# Fitting a helical minibinder to a restriction endonuclease

How can a helix grip a surface where exposed nonpolar side chains lie among acids, bases and bare backbone? It must cover the greasy parts without stranding the polar groups beside them. This site, on a restriction endonuclease from Streptomyces achromogenes, poses that problem across strands, loops and a short helical stretch.

Target sequence: MRVPLKEIDALHHREFEFTVRDLMRRDGFEAERFGGAHDDVCDVRGVDADGRIWVVQCKHKQDGWEGKAIGVEVPQRLNGTAQTVHGARFAVIITNGGFTLSAVERSETYGVHLIDRGRLELWAAEGRALWTVLEGVKPARREIPEEYAGAGPVAG

Starting binder, 65 residues: QSKAESAIRLARALFRFLKKGADKKTLKKLEKLLEKMRKDLKNYEKYAKEYFKIADKARREMEKR

Computed backbone of the complex, before any changes:
Amino acid sequence: MRVPLKEIDALHHREFEFTVRDLMRRDGFEAERFGGAHDDVCDVRGVDADGRIWVVQCKHKQDGWEGKAIGVEVPQRLNGTAQTVHGARFAVIITNGGFTLSAVERSETYGVHLIDRGRLELWAAEGRALWTVLEGVKPARREIPEEYAGAGPVAG
Amino acid sequence: QSKAESAIRLARALFRFLKKGADKKTLKKLEKLLEKMRKDLKNYEKYAKEYFKIADKARREMEKR
Repeated sequence: MRVPLKEIDALHHREFEFTVRDLMRRDGFEAERFGGAHDDVCDVRGVDADGRIWVVQCKHKQDGWEGKAIGVEVPQRLNGTAQTVHGARFAVIITNGGFTLSAVERSETYGVHLIDRGRLELWAAEGRALWTVLEGVKPARREIPEEYAGAGPVAG
Repeated sequence: QSKAESAIRLARALFRFLKKGADKKTLKKLEKLLEKMRKDLKNYEKYAKEYFKIADKARREMEKR
């Protein structure tokens, strides 16, 4: 299963959550979507082959890379519930856009993993397993202009 | 209820892993919590929260061996 970023950009938010669930299932997780009105912090939950619990928050951007970058409040909220409510070993935020500098720095402090558009391409479009895009690779602080906080650089 | 069924599927997946090495008292407690989730879908969340906390602790203990 491979999903090009252009197809991901065209998805509705709910469809993106199901796509993330299915990509996790492709990688051997037991994964289930929990999104909806009641739990807007954890959209997808999974158990990997080693029995580790994963919680994933999905942040879909209709404008893809040009959408507003994900701010620090998102990792703050996820960090507050992942361990205490879900017993999670890993907490991940996945976007088809980007993250602000403050979101990246705060996530590193919390141990929250970030999958920005670049990592999402490796995972979804190029078919690499989820743990390979997180191993030894920090959330990308690509040479991103300061205006990235509201709009990402043009892909190309 | 759909969320309850999803939680039950994840709990079963984790249980299958834990059967490989978790102690019998822990496995019996997890089975009882899983049964409570199945019998009370409207209130599954409290049982699921306890289930996943106990299961993660058991997994970590298995890793240390």

The binder's first helix lies across target E30, E32, F34 and V47, while its third passes target I53 and R89. Every structure here is computed, and every effect on binding is a judgment from a model's assessment of the interface, not a measurement. Each step edits the current lead, initially the starting binder.

## Step 1: K3M and K49M

Together, K3M and K49M are expected to hurt badly. Binder K3, in the first helix, rests against target F34, while binder K49, in the third, grazes target T84 and V85. Methionine keeps their reach but removes their charge. The variant has no reliable placement, and neither edit can be singled out.

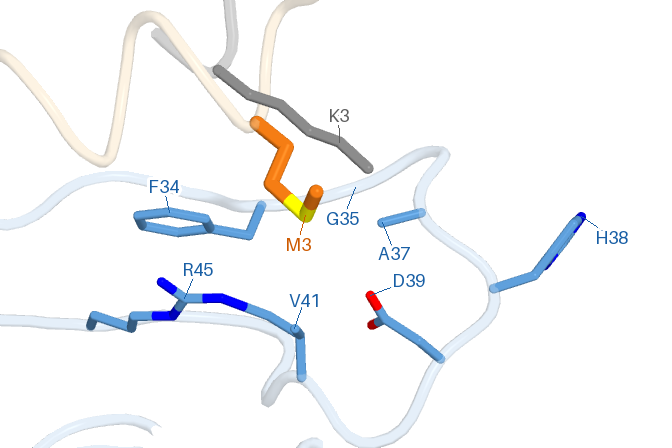
K3M near target F34, A37 and D39, with the old side chain gray, the new one orange and target residues blue. Dashes in these pictures mark polar contacts in a single prediction; a bond that most other predictions lack is treated as absent in the text.

## Step 2: K49T

K49T alone is also expected to hurt severely. The threonine gains a hydrogen bond to the backbone of target V85, while binder S6 loses one to target E32. That exchange does not readily explain so large a setback.

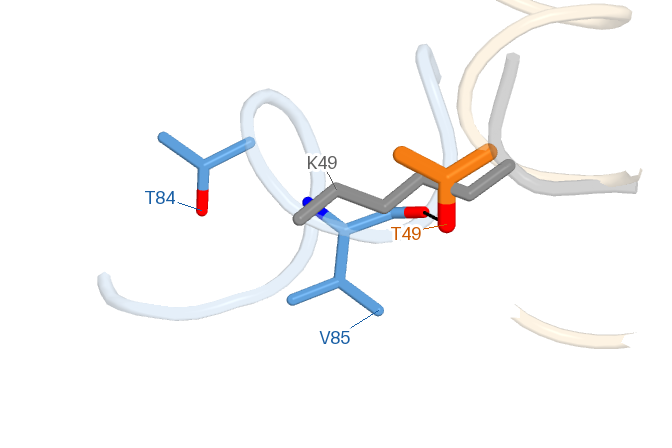
K49T beside target T84 and V85.

## Step 3: L10E and F17Y

Pairing L10E with F17Y is expected to do major harm. In the first helix, L10 nestles among target E30, E32, F34, R45 and V47, and F17 covers target D50 and G51. The variant cannot be placed with confidence. A carboxylate between acids is a plausible culprit, though the tyrosine's added hydroxyl could contribute.

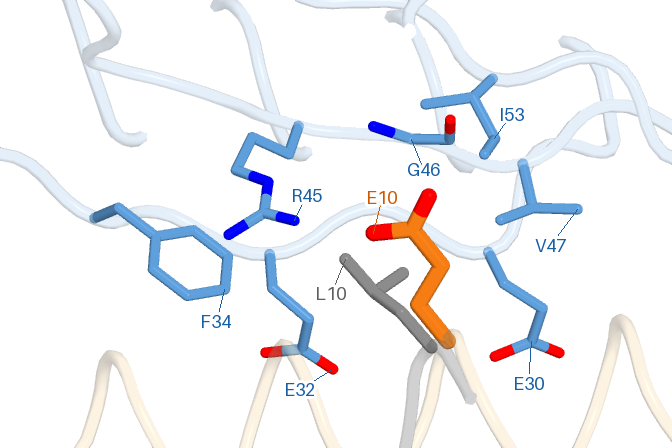
L10E, overlaid on the earlier pose, among target E30, E32, F34 and V47.

## Step 4: F17K

With F17K, binding is expected to suffer greatly, and no dependable pose emerges. A lysine near target D50 might seem attractive, but glycine leaves the backbone at target G51 exposed, and a flat ring probably covers it better than a flexible, charged chain.

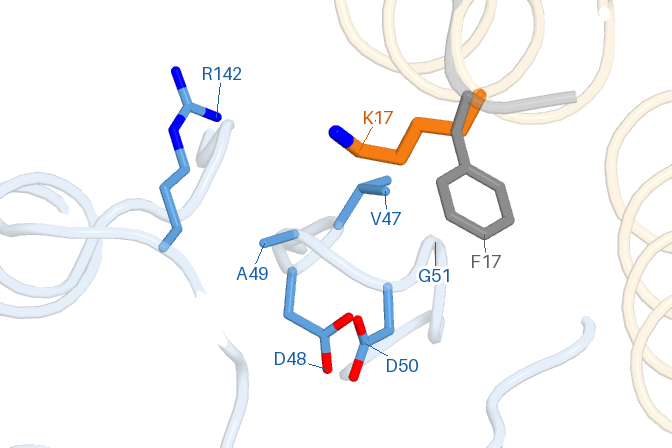
F17K near target A49, D50 and G51.

## Step 5: L10M

L10M is expected to hurt sharply. Leucine's contacts around target F34 and V47 give way to an uncertain placement. Since methionine is also nonpolar and similar in size, this position seems to need leucine's branched shape as well as its greasiness.

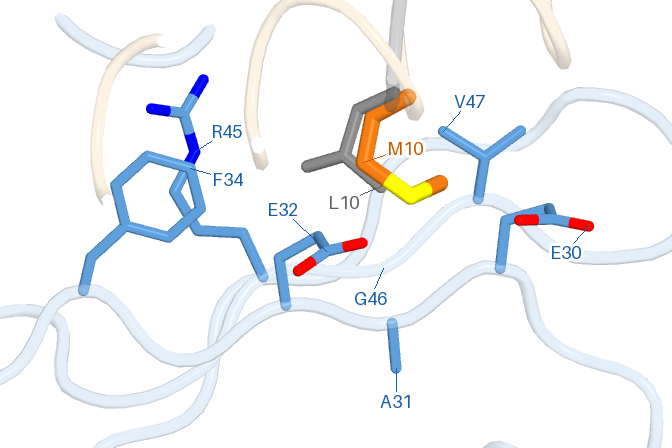
L10M, overlaid on the earlier pose, near target F34, R45 and V47.

## Step 6: R9E and D56Y

A large loss is expected from R9E with D56Y. Binder R9 forms a salt bridge with target E32, so reversing its charge would likely turn attraction into repulsion. Tyrosine also adds bulk where the third helix's D56 only brushes target I53 and G87. With no trustworthy pose, their shares remain unclear.

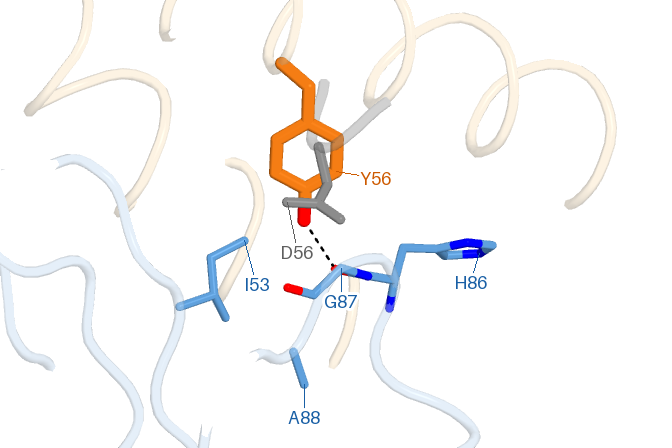
D56Y near target I53, H86 and G87.

## Step 7: L10T and L14V

L10T and L14V together are expected to hurt considerably. Binder L14 extends the nonpolar face of L10 onto target V47, G51 and I53. Both replacements are shorter and branch at the beta carbon, which may loosen packing and destabilize the helix. The modelled placement is again unreliable.

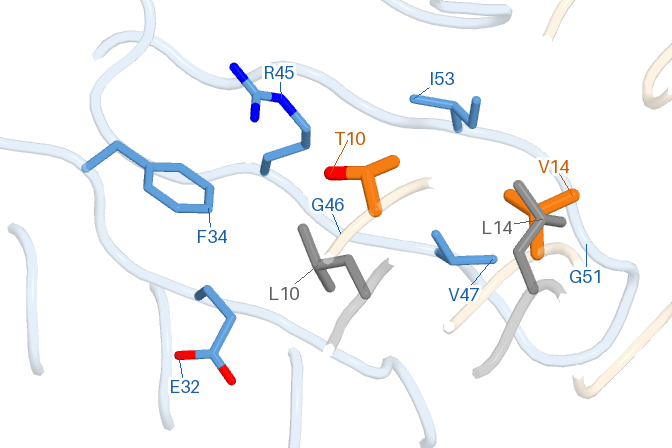
L10T and L14V facing target F34, V47 and I53.

## Step 8: R59N

R59N is expected to help greatly, and it becomes the current lead. The third helix's arginine lay against target G51 and R52, close to the like charge of target R89. Asparagine instead hydrogen-bonds to the backbone of target D50 and G51.

Binder D56 now forms a salt bridge with target R89, and binder R60 settles against that arginine despite their shared charge. The gain probably combines backbone recognition with a better overall fit around it.

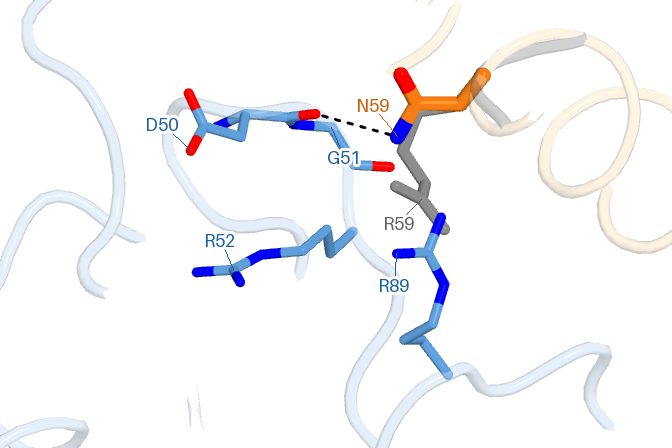
R59N near target D50, G51, R52 and R89, with the old binder overlaid on the new pose.

## Step 9: S6V and L14K

Combining S6V with L14K is expected to hurt heavily, leaving no convincing pose. Binder S6 sits against target E32 and F34, and valine cannot offer its hydroxyl. Lysine brings charge toward the nonpolar target V47 and I53. Either could be costly.

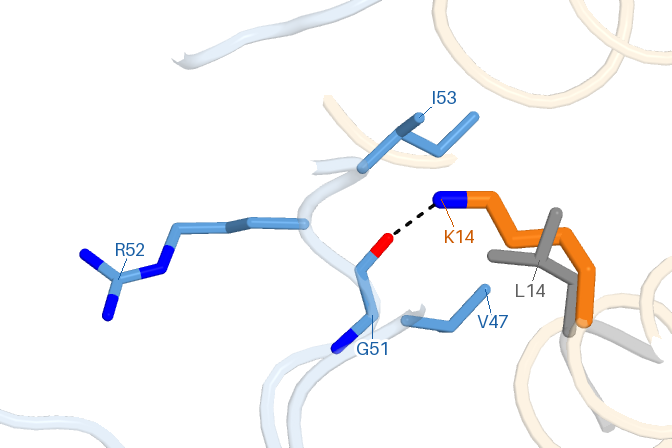
L14K near target V47, G51 and I53.

## Step 10: L10Y and E63A

L10Y plus E63A is expected to be far worse than the current lead. Tyrosine may crowd leucine's seat beside target F34 and V47, while alanine removes the third helix's E63 salt bridge to target R89. No firm placement is available to distinguish these explanations.

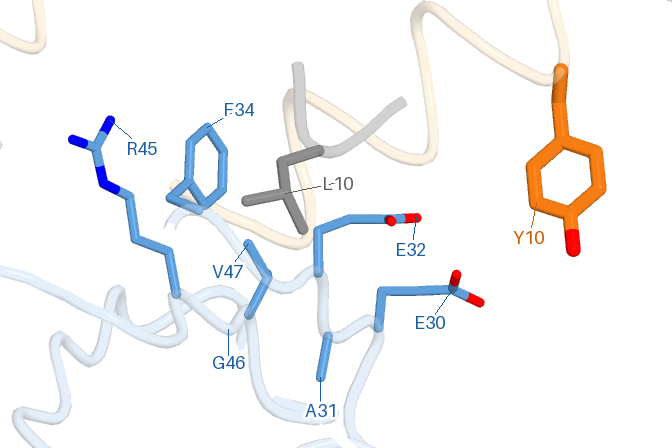
L10Y, overlaid on the earlier pose, among target E32, F34, R45 and V47.

## Step 11: K49T and K64A

K49T with K64A is expected to help, and both edits join the current lead. Binder T49 keeps the lysine's contact with target V85 and adds a hydrogen bond to its backbone. Binder position 64 makes no lasting target contact before or after.

The same hydrogen bond accompanied a large loss in step 2, so it cannot explain the gain alone. R59N, now present, or K64A may account for the difference.

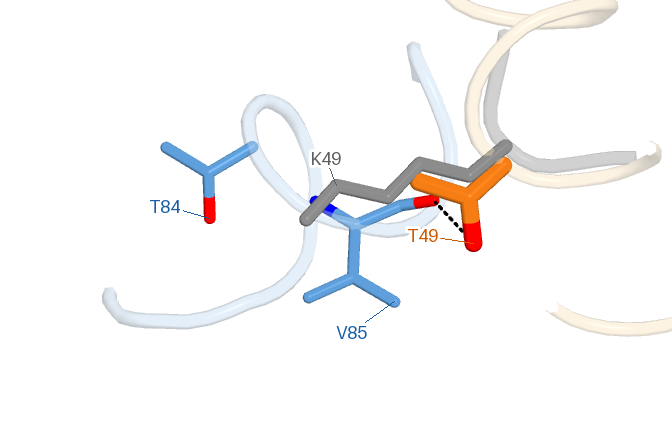
K49T next to target T84 and V85.

## Step 12: S6R and L10Y

The expected effect of S6R with L10Y is strongly harmful. Arginine replaces a serine hydrogen-bonded to target E32, tyrosine again enlarges binder position 10, and the pose becomes uncertain. Every replacement of L10 so far has fared poorly, so this says little about arginine itself.

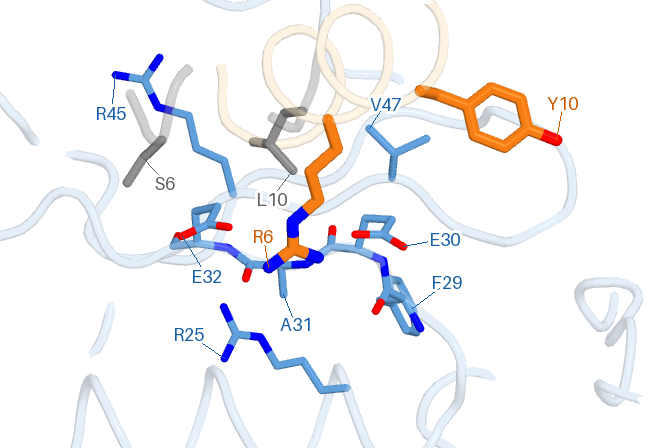
L10Y and S6R, overlaid on the earlier pose, near target E30, E32 and V47.

## Step 13: S6K and L14A

S6K and L14A are expected to help, and this pair is carried forward. Binder K6 trades serine's hydrogen bond to target E32 for one to the backbone of target R33, lying along target E32 through F34. Binder A14 only skims target V47 and G51.

Meanwhile, binder L10 reaches target G46 and binder A13 meets target V47, suggesting that the smaller side chain lets the helix settle differently. Binder K3 loses a salt bridge to target D40, and binder R9 loses packing against target E32. The benefit cannot be assigned to either edit alone.

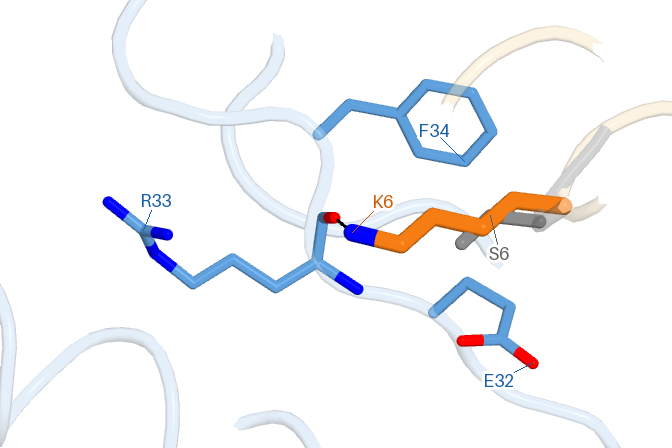
S6K alongside target E32, R33 and F34.

## Step 14: K20R and D56T

K20R with D56T is expected to make little difference, so the current lead stays. Binder K20 had no persistent partner, while the arginine approaches the like charge of target R141. Binder T56 gives up the salt bridge to target R89, but touches that residue and hydrogen-bonds to the backbone of target G87.

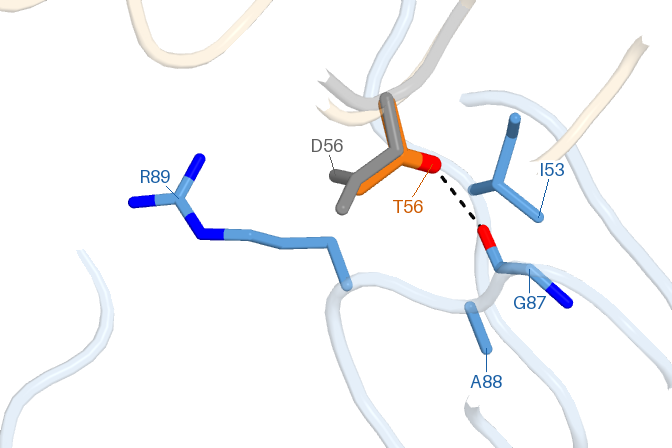
D56T near target I53, G87 and R89.

## Step 15: S2T and F17G

Binding is expected to suffer badly from S2T with F17G. Binder position 2 has no stable target contact either way, whereas glycine leaves target D50 and G51 largely uncovered. Binder T49 also loses its hold on target V85, and binder N59 its hydrogen bond to target D50. Removing the ring is the likelier cause, in keeping with step 4.

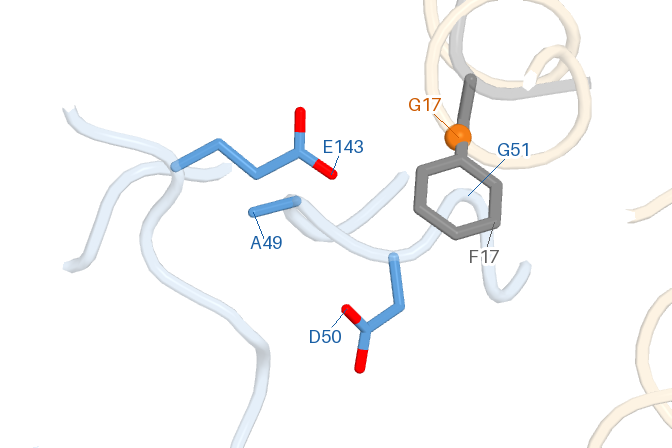
F17G near target A49, D50 and G51.

## Step 16: D56T

On its own, D56T is expected to be roughly neutral and is not kept. The backbone hydrogen bond to target G87 and contact with target R89 apparently compensate for the lost salt bridge. The match with step 14 suggests that K20R mattered little there.

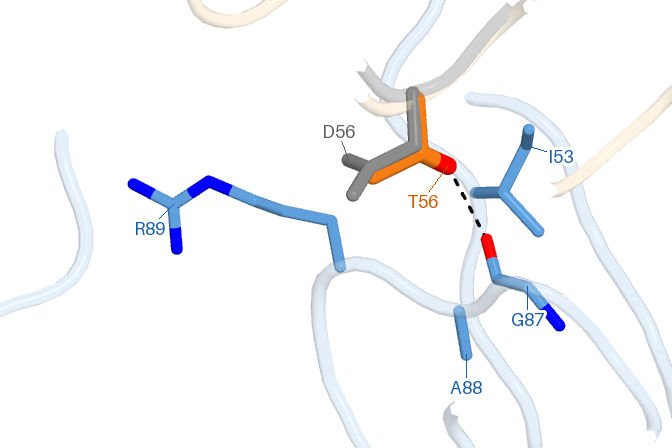
D56T beside target G87, A88 and R89.

## The resulting design

The best design comes from step 13 and carries S6K, L14A, K49T, R59N and K64A. Its interface is confidently modelled, and its predicted binding is far better than the starting binder's.

Final sequence: QSKAEKAIRLARAAFRFLKKGADKKTLKKLEKLLEKMRKDLKNYEKYATEYFKIADKANREMEAR

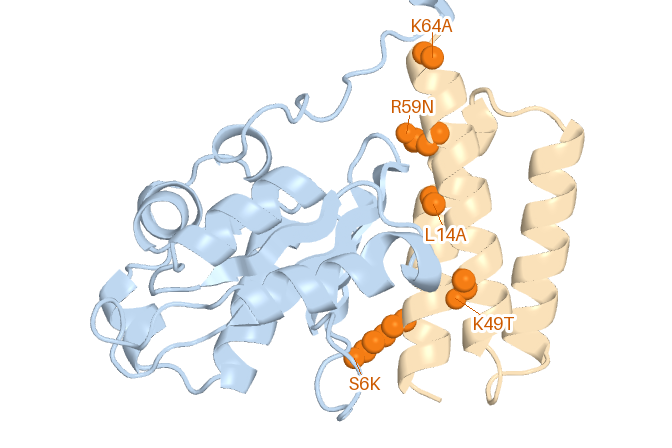
The final complex, with the target pale blue, the binder pale orange and side chains that differ from the start as orange spheres.

## What this target wants

On the binder's first helix, the predictions favor leucine at position 10, against target F34 and V47, and phenylalanine at 17, over target D50 and G51. Even a mild substitution at 10 is disfavored, as is losing the ring at 17. Binder R9 pairs with target E32, and a long lysine at 6 is favored in combination with a small alanine at 14.

On the third helix, the clearest preference is for neutral asparagine at 59, which bonds to the target backbone where arginine brought like charges together. Binder F52 covers target I53, while binder T49 and K53 bond to the backbone of target V85 and T84, though threonine's value depends on context. Binder D56 and E63 complement target R89, with threonine serving about equally well at 56.

Overall, the predictions favor closely fitted nonpolar anchors bordered by backbone hydrogen bonds. They argue against reshaping or charging those anchors, and against placing a positive charge at binder position 59.